Engineer: Which surface does this minibinder cover? The target is an LXG domain-containing protein from Ligilactobacillus, possibly just one domain of it.

Target sequence: MKKKADLGHYLQTITDILQATEDMGGNLNSYFDLANGVATDKKELSADQYAQIQESFSQGIEVYQQNMAKLEKISAPVAIIGPHKQLVKAYRDFVAGCEKMHASIDYSGQKIDGPAFKESEQEQSDAMDHVNAHIGRIMQRVG

Starting binder: EEEETKEERAERRAREMKLKILALKVALLAIKGDDEESIQLLFRISRLVVRFLRSYGGGSGKEEVEAFREYVEEVLQ

Here is the predicted structure of the unmutated complex.
């Protein structure tokens, strides 16, 4: 009973973090598409659109930072401490990629550093692939 | 075609993550179960999701998700 409750709490926390990450990704997708159009196709956006991207990316990063803090704080069951630490590192790399993308945009100057934006996108993608892999490793060990 | 576009990779990753979230929810049901046989069945299903994703990681995400859903529904009947 006590062991089941501890594992249950851990898995519930991981599930909530992943669901929040997926939900936020969905909410930010349209703003990413706008910024990507500037970085990739040299499209132009209005000042209002830049403000919307800035606000949305800031909100997303705050949620991701809160998720990262939860991952760093929670105690993993002994059998999965290794994969858990790797998950935390991968999630931290994801957050860093998001922060880099946010920093690649000069909102007031209405410009995007295309190379920095594209590099940060690749960093987010690579980090999330690692998150996926480590979740799989955790799941293999809990059965 | 051997090469996956950035958009295709992102879509595959999102599908894989959604499947893993589902598998975690199944594992949580197993942990809350009172019956040892049901608990073992639910953990087996959770592990099969992980193995399924590894086997179909390069394929269509929609087909893989539907195949997994059908399998889970069959086992849980």

Analyst: It covers a helical face formed by stretches near the two ends of the target chain, where hydrophobic side chains lie beside polar and acidic ones. The binder's first helix makes most of the contact, with help from its second. Every structure and outcome here is computed, with no experimental measurement behind it.

Engineer: The starting design is the current lead. What does mutating it with Glu16Ile/Leu24Val/Ile39Val/Phe43Tyr do?

Analyst: Predicted binding is greatly reduced. In the lead, Leu24 rests against target Thr15 and Met139, and Phe43 against target Gly143. The shorter valine may leave a gap, but the variant cannot be placed reliably, so no single mutation can be blamed.

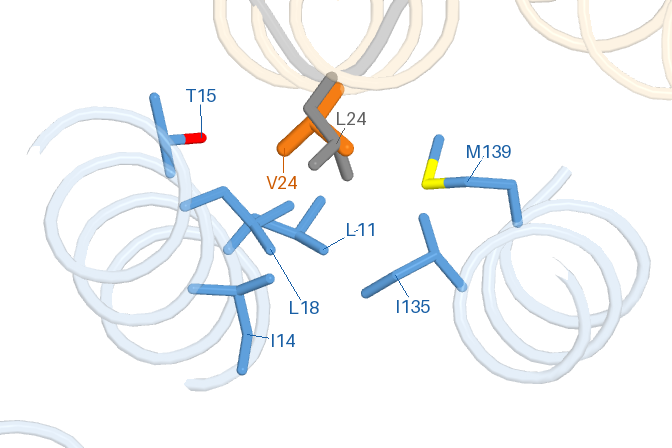
Leu24Val near target Thr15, Leu18 and Met139, with the old side chain gray, the new one orange and target residues blue. Only one of the repeated predictions is pictured each time, with dashes for its possible hydrogen bonds; only those that persist from model to model count as bonds in the text.

Engineer: How about Lys20Leu/Ala23Arg/Ile31Phe/Ser46Val?

Analyst: This is predicted to be severely damaging. Binder Ala23 lies against target Met139, and Ile31 against target Lys4, Leu7 and Gly8. Larger side chains could crowd either spot, though the variant's position is too uncertain to tell.

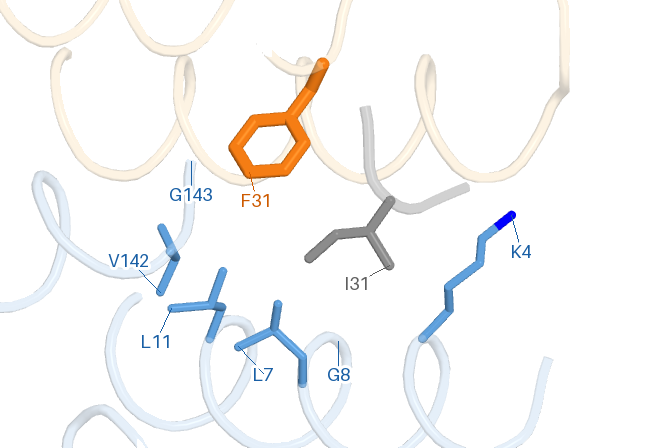
Ile31Phe, laid onto the earlier design's pose, near target Lys4, Leu7 and Gly8.

Engineer: And Arg9Trp/Leu28Val/Phe43Glu?

Analyst: The variant underperforms in silico. Binder Leu28 spans target Gly8, Leu11 and Gln12, which valine may struggle to reach, and glutamate puts a charge where Phe43 meets the target. Without a dependable model of the complex, both explanations are conjecture.

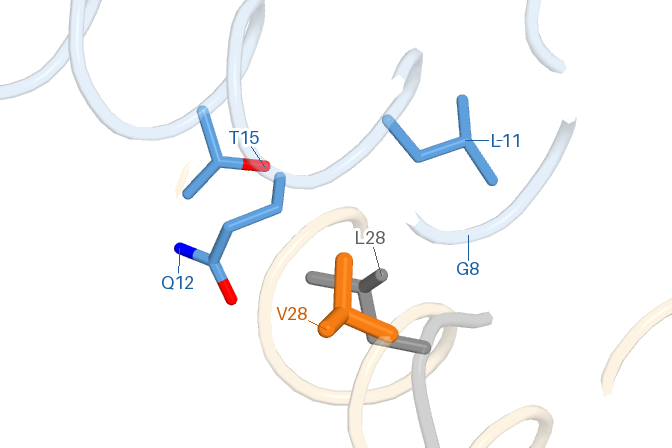
Leu28Val beside target Gly8, Leu11 and Gln12.

Engineer: What comes of Lys6Glu/Gly33Ala/Phe52Arg/Lys62Glu?

Analyst: Predicted binding is essentially unchanged. Binder Glu6 sits near the like charge of target Glu121, and Ala33 loses glycine's backbone hydrogen bond to target Lys4, while the other two positions stay clear of the target. These peripheral contacts seem to matter little here. The lead stays.

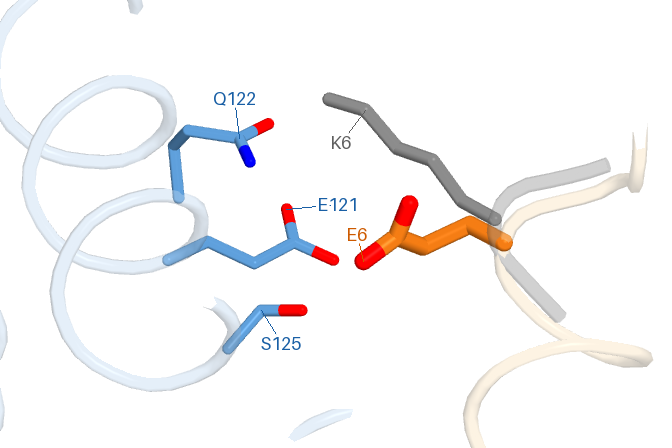
Lys6Glu near target Glu121, Gln122 and Ser125.

Engineer: What about Glu16Asp/Lys20Glu/Ala27Ser/Arg54Met?

Analyst: They are predicted to weaken binding. Binder Lys20 lies along target Asn132 and Ile135 and hydrogen-bonds to the Asn132 backbone; the other three residues only graze the target. Glutamate may suit that partly hydrophobic spot poorly, but no trustworthy arrangement emerges to show it.

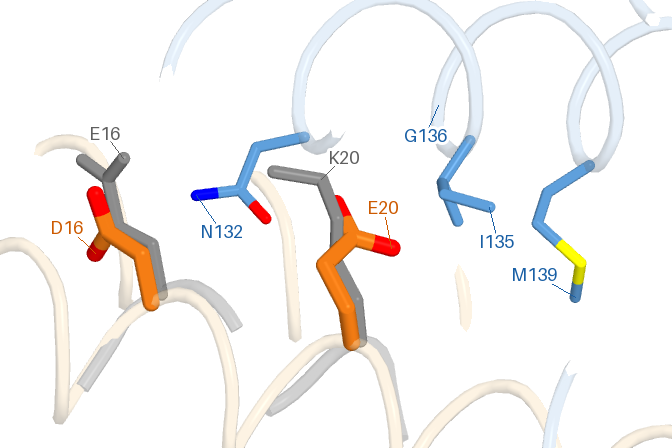
Lys20Glu and Glu16Asp near target Asn132 and Ile135.

Engineer: How does Arg13Asp/Ala14Asn/Ile31Leu/Phe43Tyr fare?

Analyst: The set is predicted to be deleterious. Binder Arg13 forms a salt bridge with target Asp129 and a hydrogen bond with target Ser125. Aspartate would face a like charge there, a plausible cost, although the new contacts cannot be resolved.

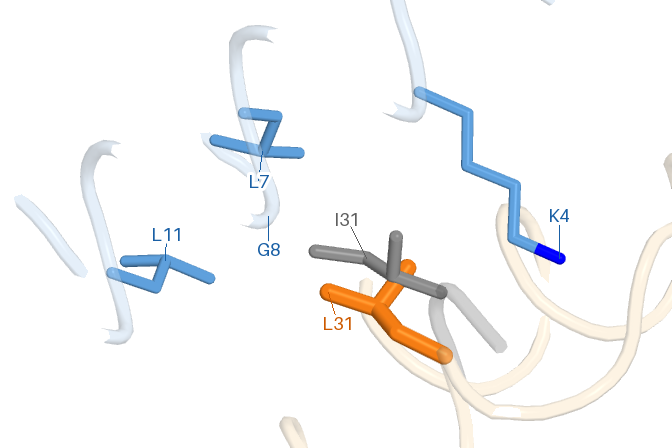
Ile31Leu beside target Lys4, Leu7 and Gly8.

Engineer: And Leu24Ala/Leu28Met/Phe43Lys/Arg54Ile?

Analyst: Predicted binding falls sharply. Leu24, Leu28 and Phe43 all give the lead hydrophobic contact with the target, and altering them together may disturb too much of it. Where this variant would sit is unclear.

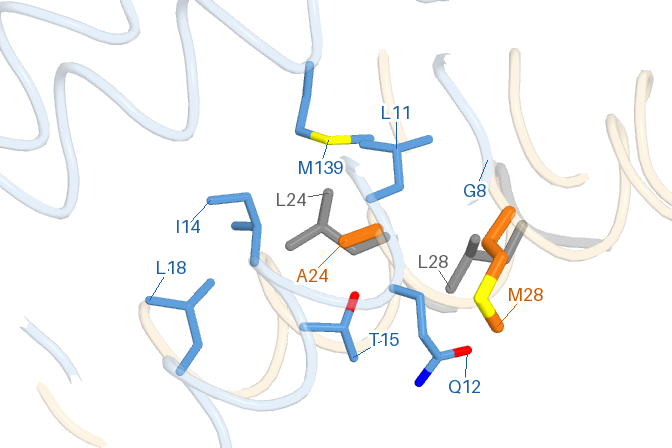
Leu28Met and Leu24Ala near target Leu11, Thr15 and Met139.

Engineer: What does Ile21Leu do alone?

Analyst: It is predicted to weaken binding. Leucine keeps isoleucine's contacts with target Leu18 and Gln19 and adds target Glu22, so the contacts do not explain the loss. Isoleucine's branching close to the backbone may simply fit better.

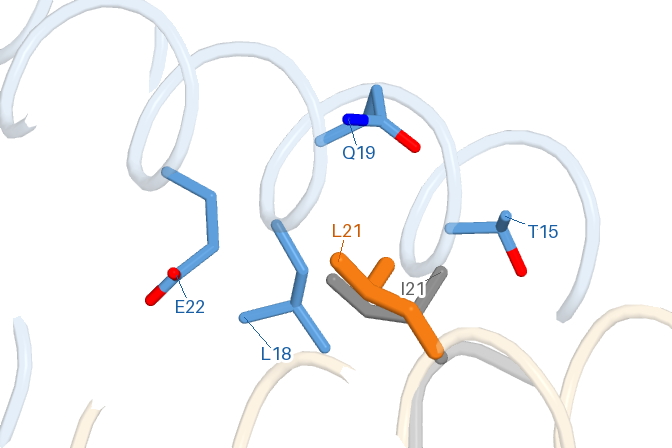
Ile21Leu among target Leu18, Gln19 and Glu22.

Engineer: And Arg13Gln alone?

Analyst: Predicted binding is improved. Glutamine gives up arginine's salt bridge but hydrogen-bonds to target Asp129 and to both the side chain and backbone of target Ser125, while still touching Met128. Binder Arg12 takes over the salt bridge to Asp129, and Arg9 settles against Ser125. A neutral amide can both donate and accept hydrogen bonds, which may suit this polar patch. This becomes the current lead.

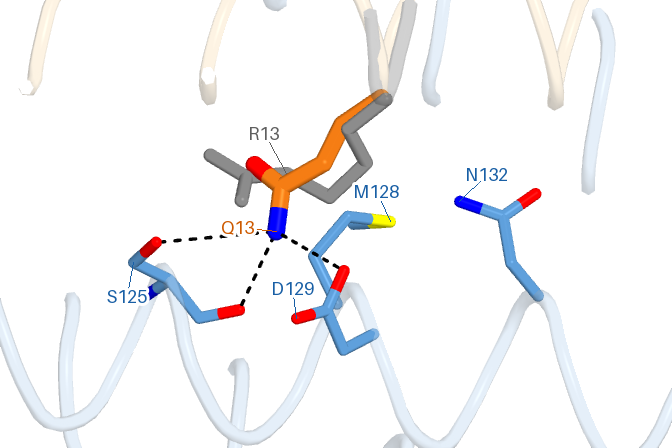
Arg13Gln among target Ser125, Met128 and Asp129.

Engineer: What happens with Leu28Ile?

Analyst: It is predicted to be neutral. Isoleucine loses touch with target Gly8 but holds Leu11 and Gln12, which apparently suffices. The lead keeps leucine.

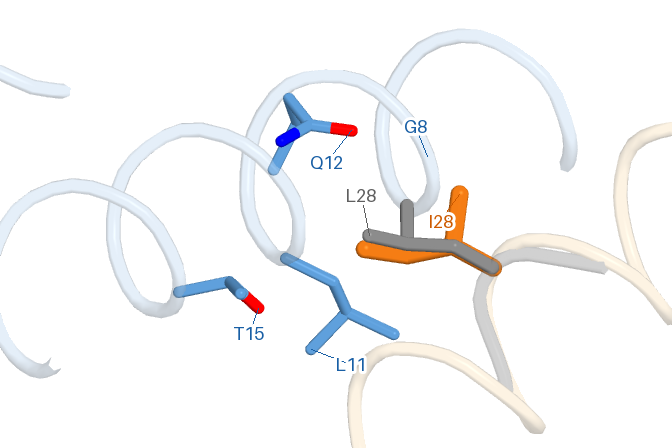
Leu28Ile beside target Gly8, Leu11 and Gln12.

Engineer: How about Gln13Arg/Lys20Tyr/Leu24Ala/Leu28Ile?

Analyst: The combination is predicted to be tolerated, with no clear gain, so the lead stands. Binder Arg13 recovers its salt bridge to target Asp129. Ala24 loses target Thr15, while Tyr20 spreads over target Ile135, Gly136 and Met139. The ring may compensate for the smaller residue one helical turn away, so Leu24Ala is not always part of a loss.

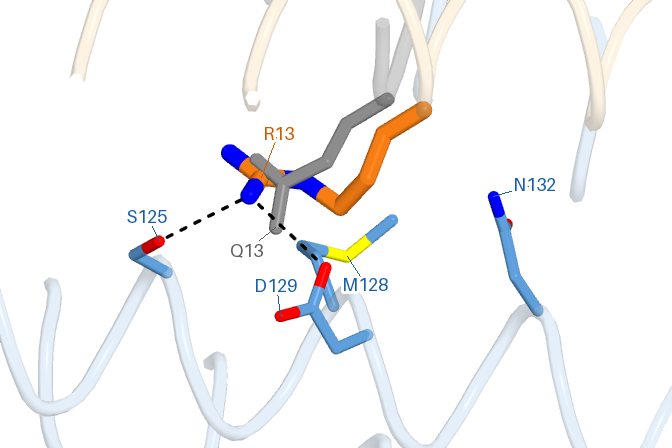
Gln13Arg near target Ser125, Asp129 and Asn132.

Engineer: What of Ala14Ser/Lys20Leu/Leu48Lys?

Analyst: This variant outperforms the lead in silico and replaces it. Binder Ser14 hydrogen-bonds to target Glu22, which alanine only brushed. Leu20 gives up lysine's hydrogen bond but stays against target Asn132 and Ile135, without bringing a charge to that hydrophobic edge. Lys48 makes no lasting target contact. Elsewhere, binder Gln13 and Glu16 gain hydrogen bonds to Asn132, while Lys25 loses its bond to target Gln19. The credit cannot be divided, but Lys20Leu evidently need not be harmful, despite the second round.

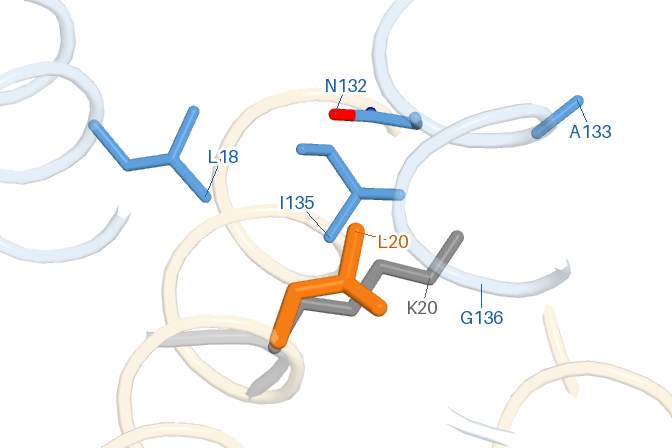
Lys20Leu near target Leu18, Asn132 and Ile135.

Engineer: And Gln13Lys/Ser14Asn/Lys25Arg?

Analyst: Predicted binding is reduced. Binder Lys13 forms a salt bridge with target Asp129 but loses glutamine's contacts with Met128 and Asn132, and Asn14 loses the hydrogen bond to target Glu22. Binder Arg9 also lets go of target Ser125 and Asp126. These losses seem to outweigh the gains, which include a hydrogen bond from Arg25 to target Gln19.

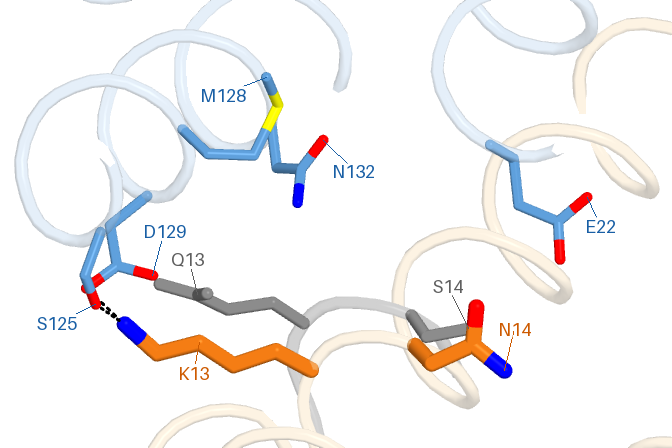
Gln13Lys and Ser14Asn near target Glu22, Ser125 and Asp129.

Engineer: How does Leu28Ile behave in the current lead?

Analyst: Predicted binding is about the same. As before, isoleucine keeps target Leu11 and Gln12 and drops Gly8, suggesting that the glycine contact is dispensable. Leucine remains in the lead.

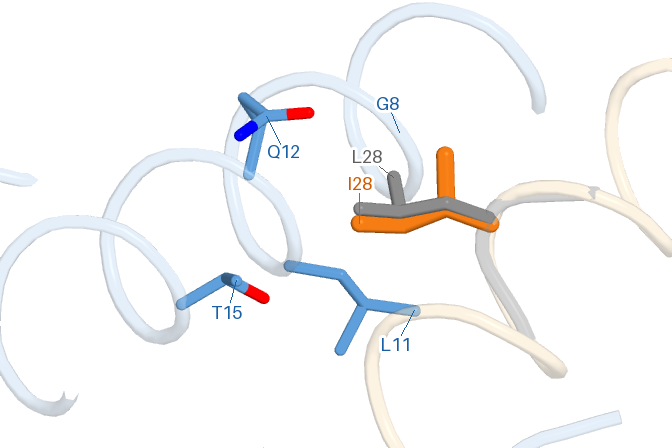
Leu28Ile near target Leu11, Gln12 and Thr15.

Engineer: What about Met17Ile/Leu24Met/Ala27Tyr/Arg54Met?

Analyst: Together they are predicted to strengthen binding, giving a new lead. Where alanine hardly reached the target, binder Tyr27 covers Leu7, Leu11, Met139 and Val142, and hydrogen-bonds to the Val142 backbone. Binder Met24 trades target Leu18 for Ile135 while keeping Leu11, Ile14, Thr15 and Met139. Ile17 retains target Leu18, Glu22 and Met128, and Met54, on the second helix, settles against target Gly136 and Gln140. Fuller coverage of the hydrophobic surface is a likely reason, even though binder Ile31 and Phe43 lose contacts, but no mutation is isolated.

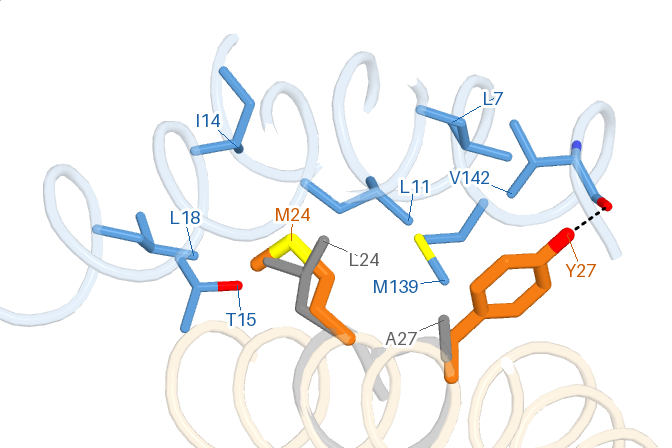
Leu24Met and Ala27Tyr against target Leu7, Leu11, Met139 and Val142.

Engineer: And Glu16Met/Glu36Pro/Leu53Val?

Analyst: The effect is predicted to be neutral. Binder Met16 removes a like charge near target Asp129 but exchanges a hydrogen bond with target Asn132 for simple contact, perhaps an even trade. The other two positions do not engage the target. None is carried forward.

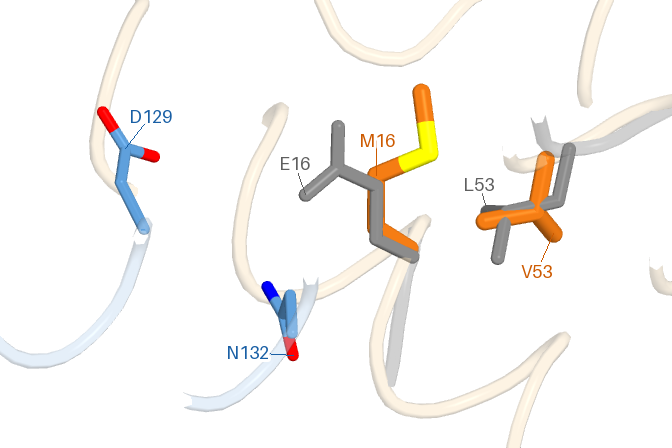
Glu16Met and Leu53Val, with target Asp129 and Asn132.

Engineer: What does Lys6Phe/Gln13Phe/Lys32Arg/Arg47His do?

Analyst: It is predicted to be strongly deleterious. Binder Phe13 lies over target Ser125, Met128 and Asp129 but makes none of glutamine's hydrogen bonds. Phe6 touches target Phe32 but forfeits a salt bridge to Glu121, and His47 loses target Gly143. Covering polar groups without pairing them is probably costly, and a new hydrogen bond from Arg32 to target Gln12 does not make up for the losses.

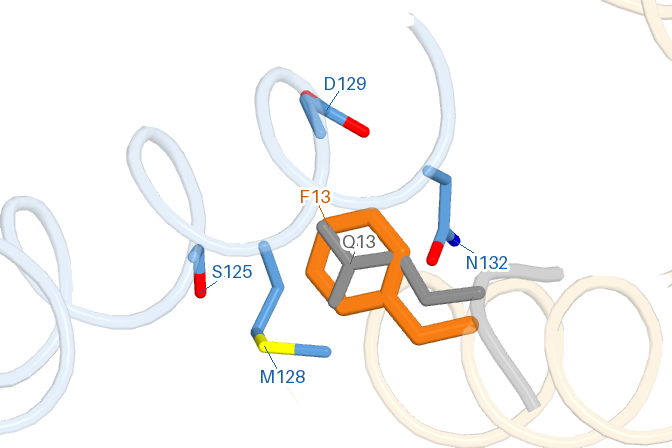
Gln13Phe over target Ser125, Met128 and Asp129.

Engineer: How about Arg12Ser/Tyr27Phe/Leu28Glu/Met54Leu?

Analyst: This underperforms the lead by a wide margin in silico. Binder Ser12 loses the salt bridge to target Asp129. Phe27 keeps the ring contacts but lacks the hydrogen bond to target Val142, and Leu54 loses target Gly136. Glu28 hydrogen-bonds to target Gln12 and Thr15 yet places a charge against hydrophobic Leu11. Any of these could contribute.

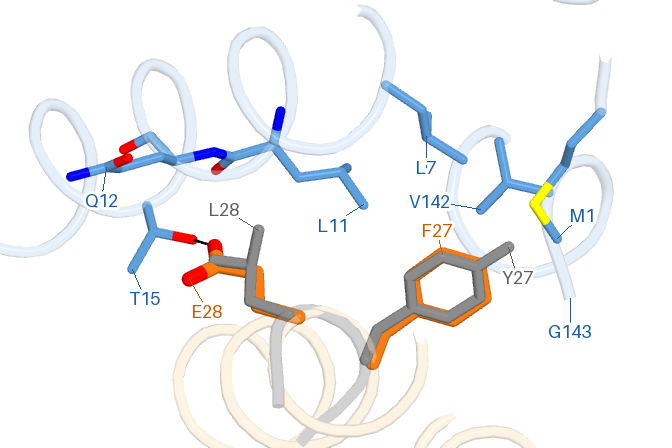
Tyr27Phe and Leu28Glu near target Leu11, Gln12, Thr15 and Val142.

Engineer: Which design is best overall?

Analyst: The current lead, which carries Arg13Gln, Ala14Ser/Lys20Leu/Leu48Lys and Met17Ile/Leu24Met/Ala27Tyr/Arg54Met. Its predicted binding is greatly improved over the start, and its interface is modelled with confidence.

Final binder: EEEETKEERAERQSREIKLLILAMKVYLLAIKGDDEESIQLLFRISRKVVRFLMSYGGGSGKEEVEAFREYVEEVLQ

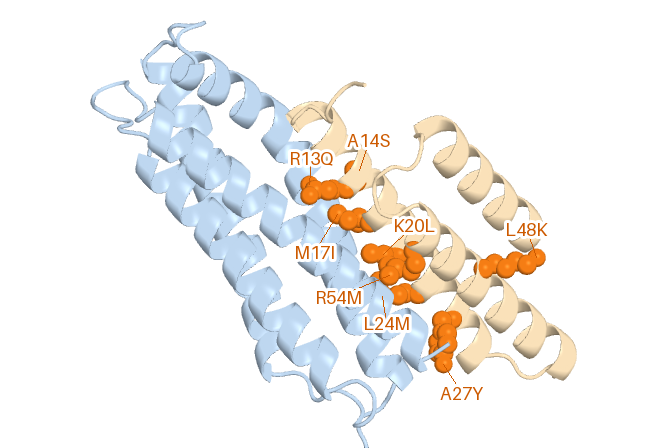
The whole final complex, with the target pale blue, the binder pale orange and side chains that differ from the start as orange spheres.

Engineer: So what does this target want from a binder?

Analyst: The predictions favor a helix with a hydrophobic stripe and a polar end. Binder Ile17, Leu20, Ile21, Met24, Tyr27 and Leu28 cover the target surface around Leu11, Leu18, Ile135 and Met139, supported by Val50 and Met54 on the second helix. Position 27 has room for an aromatic ring whose hydroxyl can reach the target backbone. Position 21 prefers isoleucine to leucine, while 28 accepts either.

At the polar end, they favor glutamine at binder position 13, the only improvement seen in isolation, with Arg9 and Arg12 pairing with target Asp126 and Asp129, and a small hydroxyl at 14 facing target Glu22.

The predictions discourage acidic residues at binder positions 13, 20 and 28, a bare aromatic ring at 13, and shrinking 24 without added bulk nearby. Those warnings are tentative, because each comes from mutations made in combination.